Editing a nanobody against a fibronectin type III domain-containing protein

The target was a fibronectin type III domain-containing protein from a Flavobacteriales bacterium.

Target sequence: MKLIKAGTSALNADGLIAKSEYVEGKMTANANFPTPNPKITDVTAAREALVAAVAKAESRAIADIAVRNELAEVLRTLLVNLARYVNNVAGGDVNMALTSGFELAKKPEPTSHLNPPVKLEARVSDFEGCVDLLWKRVEDARMYQVYINDADPSDPSKWQMVAVSSKAKARITDLVPGKFYSFRVTALGRIGEGPASDVVSGRAA

Starting nanobody sequence: QLQLVESGGGLVQAGGSMRLSCAASRNINLYIGGWHRQAPGKQRELVAKISIKWIIYADSVKGRFTISRDNTKNTVYLQMNSLKVEDTAVYYCAALIGWDGDYQWGQGTQVTVSS

All structures and outcomes described here came from computation, and none was measured by experiment.

In the first trial, W99Q+D100F likely weakened engagement relative to the template, meaning the best design so far, here the starting nanobody. In the binder's CDR3, Trp99 had rested against target Ala18, Lys19, Tyr22 and Glu103 and hydrogen-bonded to Glu103, while Asp100 only grazed target Ala10 and Leu11. The variant could not be placed reliably on the target. Losing the large ring may have hurt, but the edits were not separated.

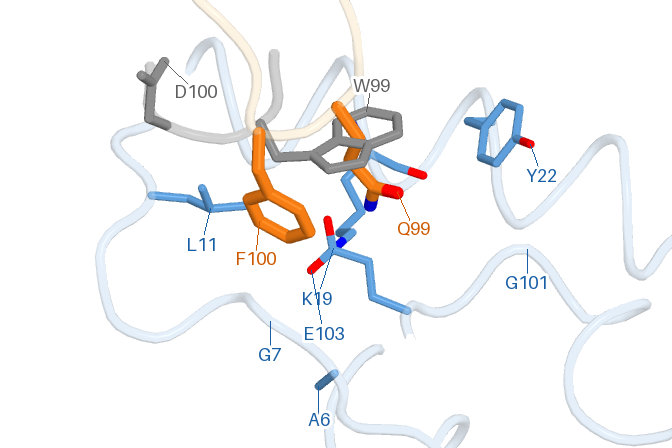
W99Q+D100F near target Leu11, Lys19, Tyr22 and Glu103, with old side chains in gray, new ones in orange and target residues in blue. Here and below, any dashes link polar atoms that lie close in one sampled model; the text counts only contacts that most of the models share.

The next trial evaluated I52F+D100Y, and this binder was predicted to bind more weakly than the template. Binder Ile52, in CDR2, had only brushed target Glu21, and binder Asp100 was similarly peripheral. Aromatic rings can enlarge such marginal contacts, but no dependable complex emerged, leaving the decline unexplained.

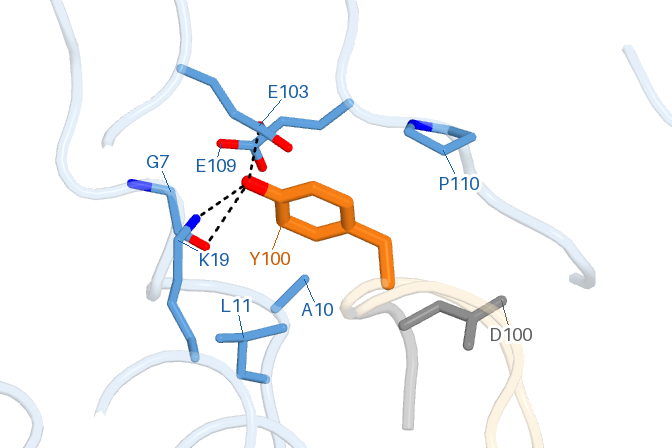
D100Y with target Ala10, Leu11, Lys19 and Glu103.

The W99M variant was modelled as engaging the target less strongly than the template did. Its binding geometry was uncertain. Methionine is hydrophobic but flexible and has no flat face, so hydrophobicity alone seemed insufficient to replace the binder's tryptophan against target Ala18, Lys19 and Tyr22.

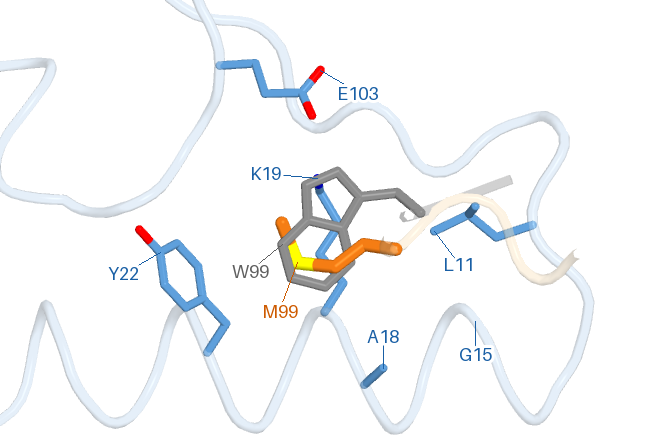
W99M with target Ala18, Lys19, Tyr22 and Glu103.

With W99V+G101L, engagement likely faded. Valine removed the ring at binder position 99, while leucine replaced CDR3 Gly101, whose backbone had hydrogen-bonded to target Asn12. Glycine permits backbone shapes that other residues resist, so either edit could have disturbed the loop. No trustworthy model was available to decide between them.

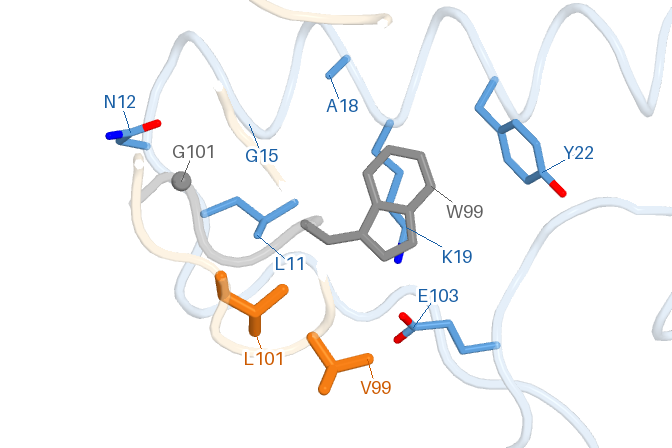
W99V+G101L laid onto the template's pose, with target Asn12, Ala18, Lys19 and Tyr22.

On evaluation, L96R+Y103I gave weaker predicted binding than the template. In CDR3, Leu96 had lightly touched target Asp14, Gly15 and Ala18, and binder Tyr103 had both leaned on Asp14 and hydrogen-bonded to it. Isoleucine has no hydroxyl to offer, and arginine may have been too long despite its complementary charge. The variant's placement remained unresolved.

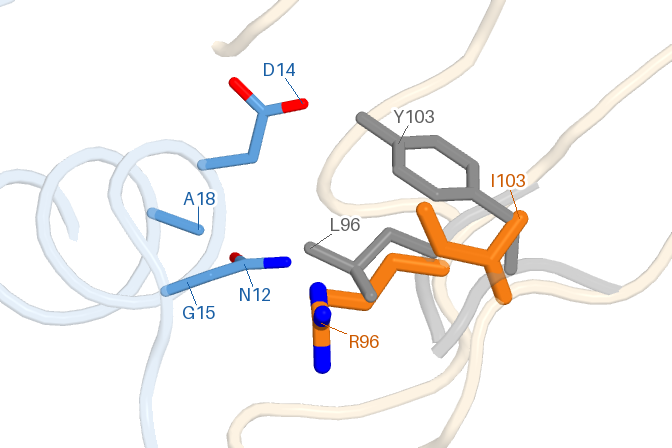
L96R+Y103I laid onto the template's pose, with target Asn12, Asp14, Gly15 and Ala18.

The W99Y variant was predicted to engage the target less strongly than the template did. Tyrosine kept both an aromatic ring and a hydrogen-bond donor at binder position 99, yet produced no convincing complex. Its hydroxyl projects differently from tryptophan's ring nitrogen, which may have suited the surface around target Tyr22 and Glu103 poorly.

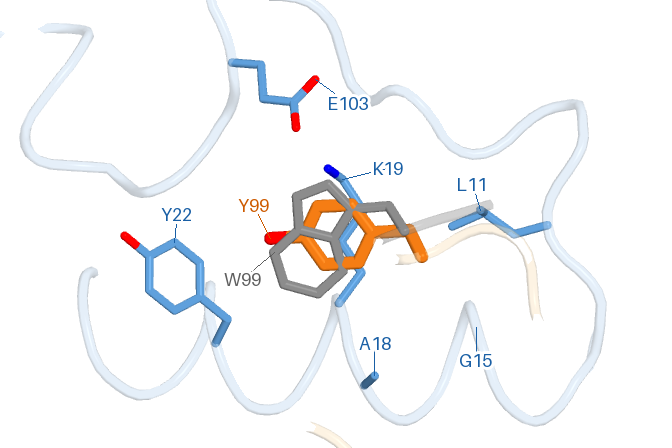
W99Y with target Ala18, Lys19, Tyr22 and Glu103.

The W99F variant's engagement likely intensified greatly. Binder Phe99 retained the packing against target Ala18, Lys19 and Tyr22, gave up the contact and hydrogen bond with Glu103, and reached Leu11 in a target loop. A compact, wholly nonpolar ring apparently fitted this patch better, and the hydrogen bond seemed dispensable. W99F was carried forward in the new template.

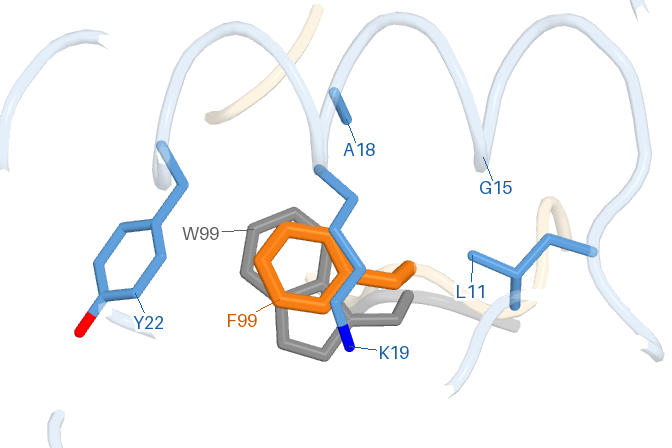
W99F, with the old binder laid onto the new pose beside target Leu11, Ala18, Lys19 and Tyr22.

K53Y was evaluated next, and its computed binding was weaker than the template's. In CDR2, Lys53 had lain against target Glu21 and formed a salt bridge with target Glu24. The tyrosine still met Glu21 and also reached target Arg47, but that packing apparently did not repay the loss of a positive charge beside acidic residues.

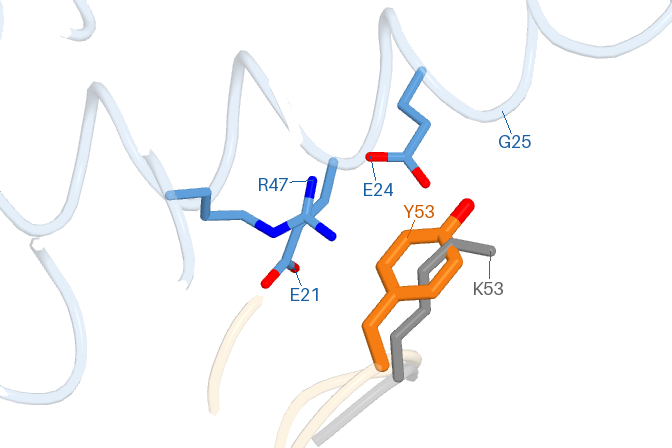
K53Y, with the old binder laid onto the new pose beside target Glu21, Glu24 and Arg47.

The L96V+I97A variant was expected to engage the target far less strongly than the template did. Binder Leu96 had only skimmed target Asp14 and Ala18, and binder Ile97 had no consistent partner, so direct contacts did not explain so large a loss. Trimming both may have changed the shape of CDR3, though no reliable structure supported that idea.

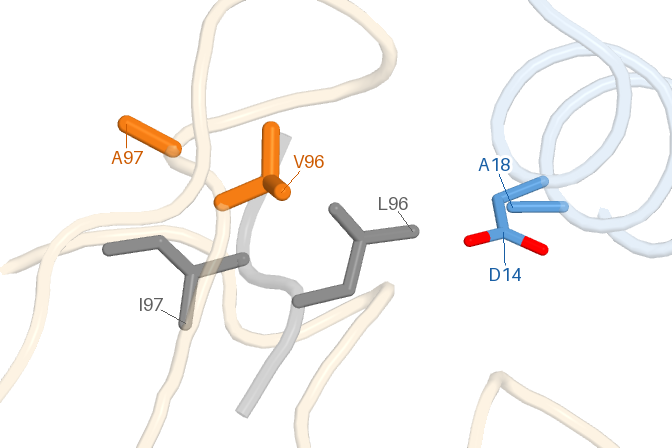
L96V+I97A with target Asp14 and Ala18.

With D100Q, engagement likely remained about steady. Binder Asp100 had made glancing contact with target Leu11 and Asn12, whereas the longer, neutral glutamine settled against target Ala10 and Leu11. The closer contact brought no clear advantage, and the template kept Asp100.

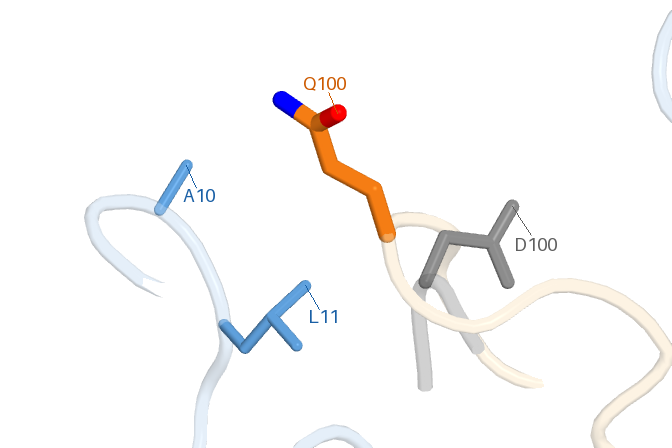
D100Q with target Ala10 and Leu11.

The following trial evaluated N29D+I52D, and this binder was predicted to bind far more strongly than the template. The contacts did not explain why. Binder position 29, in CDR1, had no stable partner before or after, position 52 still only brushed target Glu21, and binder Lys53 lost its salt bridge to target Glu24. The added negative charges might have altered loop conformation or longer-range electrostatics, but neither edit could be credited alone. Both entered the template alongside W99F.

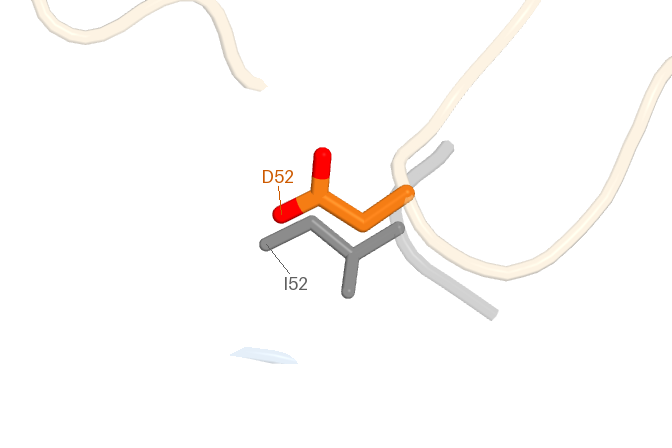
I52D, with no target residue close enough to be drawn.

The K49N+G101Q variant's engagement likely fell sharply. In CDR2, Lys49 had formed a salt bridge with target Asp14, which the shorter, uncharged asparagine could not reproduce. Binder Gly101 had sat just within reach of target Asn12 and Gly15, where a side chain might have been awkward. Both explanations stayed tentative because the variant had no well-defined binding mode.

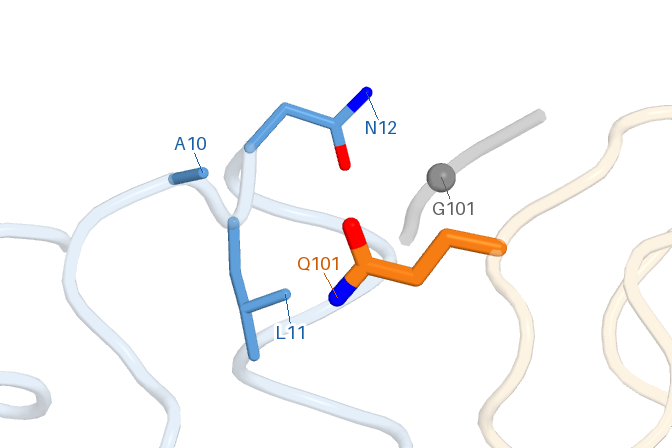
G101Q laid onto the template's pose, with target Ala10, Leu11 and Asn12.

When S51R+L96R was evaluated, predicted binding was far weaker than the template's. In CDR2, Ser51 had hydrogen-bonded to target Glu21, and binder Leu96 had by now rested against target Asp14. Arginines might seem natural partners for those acids, but the variant could not be positioned with confidence. Their bulk may have outweighed any attraction between charges.

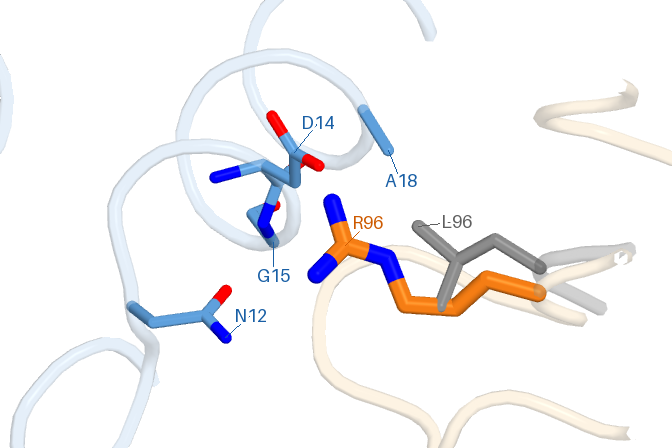
L96R laid onto the template's pose, with target Asn12, Asp14, Gly15 and Ala18.

The W54Y variant was modelled as engaging the target less strongly than the template did. In CDR2, Trp54 had covered target Ile17 and Val51 and hydrogen-bonded to Glu21. Tyrosine touched the same residues without that bond. Nearby, binder Lys53 met target Arg47, and binder Asp52 gained a backbone hydrogen bond to Glu21 while bringing its own negative charge close to that glutamate. The lost bond and this repulsion may have outweighed the gains.

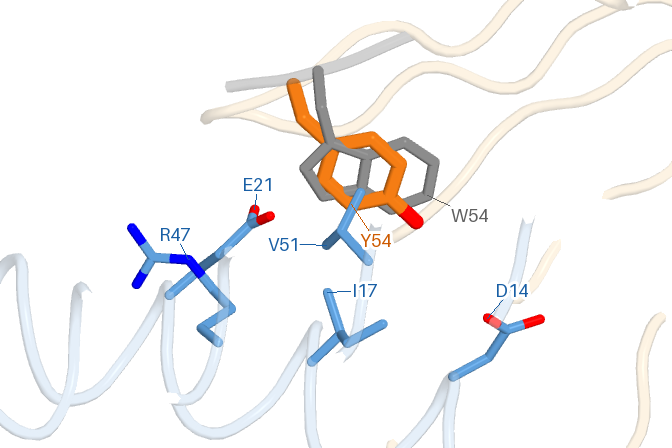
W54Y with target Ile17, Glu21, Arg47 and Val51.

With F99Y+D100S, engagement likely dropped steeply. Binder Tyr99 stayed against target Ala18, Lys19 and Tyr22 but lost Leu11, while binder Ser100 grazed Leu11 much as aspartate had. The added hydroxyl at position 99 was a plausible cause, in keeping with W99Y, although a contribution from D100S could not be excluded.

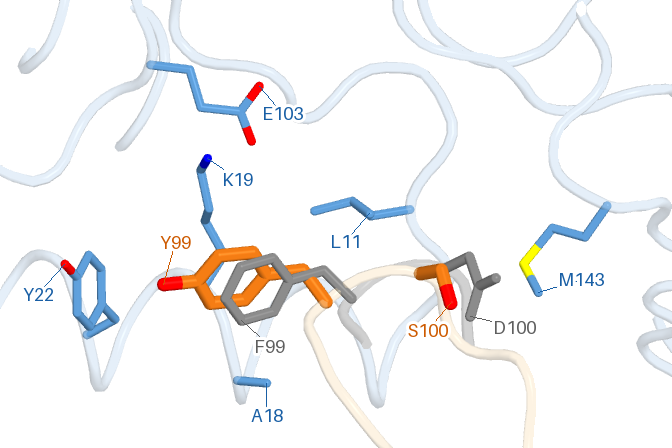
F99Y+D100S, with the old binder laid onto the new pose beside target Leu11, Ala18, Lys19 and Tyr22.

Another trial evaluated W54H, and this binder was predicted to bind more strongly than the template. Binder His54 kept the contact with target Val51, left Ile17 and Glu21, and instead lay against Arg47 and Glu48, hydrogen-bonding to Arg47. Binder Asp52 gained packing and a backbone hydrogen bond with target Glu21, and Ile32 in CDR1 reached target Ala18. The smaller polar ring seemingly let its neighbors settle closer while finding a partner of its own. W54H joined the template.

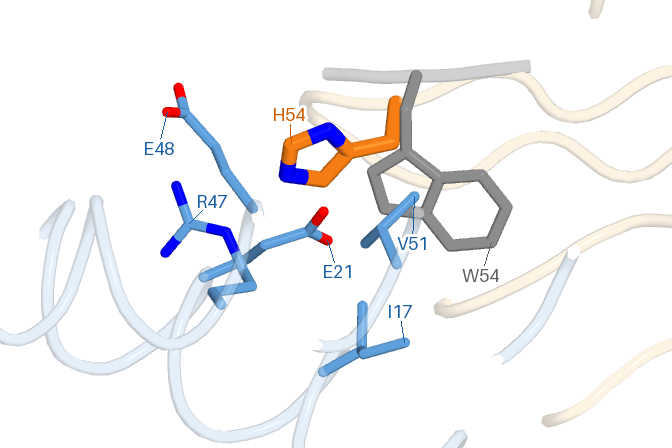
W54H with target Ile17, Glu21, Arg47, Glu48 and Val51.

The F99V variant was predicted to engage the target far less strongly than the template did. Binder Phe99 had spanned target Leu11, Ala18, Lys19 and Tyr22, whereas valine managed only a faint touch on Leu11. Although nonpolar, it was apparently too short to cover the patch, and the template kept Phe99.

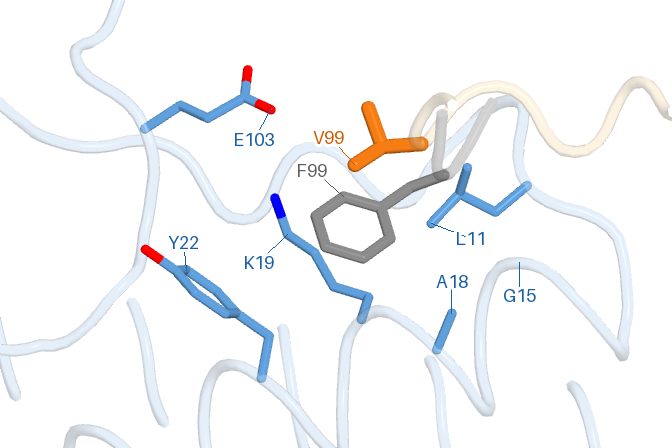
F99V with target Leu11, Ala18, Lys19 and Tyr22.

The K49L+I56P variant's engagement likely diminished greatly. Leucine removed the charge with which binder Lys49 had paired with target Asp14. Proline replaced CDR2 Ile56, which had nestled against the helical target residues Val51, Val54 and Ala55, and it may also have strained the backbone. No credible complex was obtained, and the loss could not be assigned to either edit.

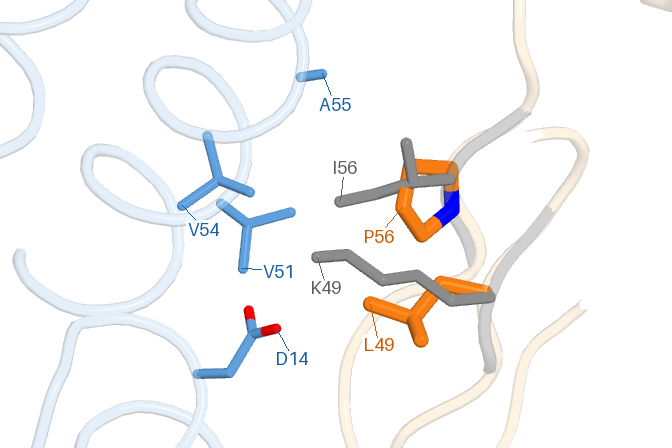
K49L+I56P laid onto the template's pose, with target Asp14, Val51, Val54 and Ala55.

The best design overall carried N29D+I52D+W54H+W99F. Its interface was modelled with confidence, and it was predicted to bind far better than the starting nanobody.

Final sequence: QLQLVESGGGLVQAGGSMRLSCAASRNIDLYIGGWHRQAPGKQRELVAKISDKHIIYADSVKGRFTISRDNTKNTVYLQMNSLKVEDTAVYYCAALIGFDGDYQWGQGTQVTVSS

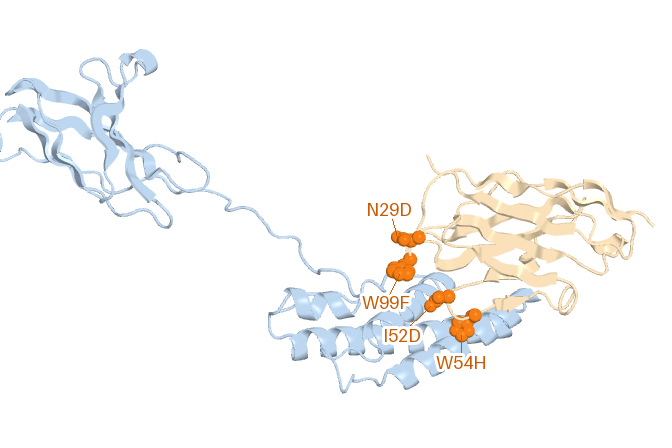
The whole final complex, with the target in pale blue, the binder in pale orange and side chains that differ from the start as orange spheres.

On this mostly helical site, the predictions favored a flat, nonpolar ring at binder position 99, with phenylalanine covering target Leu11, Ala18, Lys19 and Tyr22. At binder position 54 they favored a small polar ring, histidine, beside target Arg47, Glu48 and Val51. Single edits supported both preferences, as well as lysine over tyrosine at position 53. Aspartates at positions 29 and 52 were favored as a pair.

The preferred models also surrounded target Asp14 with the positive charge of binder Lys49, a hydrogen bond from Tyr103 and packing from Ile32 and Leu96. Target Glu21 was held by the binder's small Ser51 and by backbone hydrogen bonds with Asp52 and Lys53, while binder Ile56 supplied a nonpolar surface for target Val51, Val54 and Ala55. Positions 49, 51, 56, 96 and 103 were edited only in combinations, so their individual requirements were less certain. Other contacts went untested, including binder Tyr31 with target Ala18, framework Leu46 with target Glu58, and framework Gln43 and Arg44 with target Arg60.

The predictions disfavored short, flexible or hydroxyl-bearing side chains at position 99, tyrosine at 54, and tryptophan at either site when set against the preferred rings. They also disfavored combinations that removed Lys49, shortened Leu96 and Ile97, or introduced arginine beside target Asp14 or Glu21.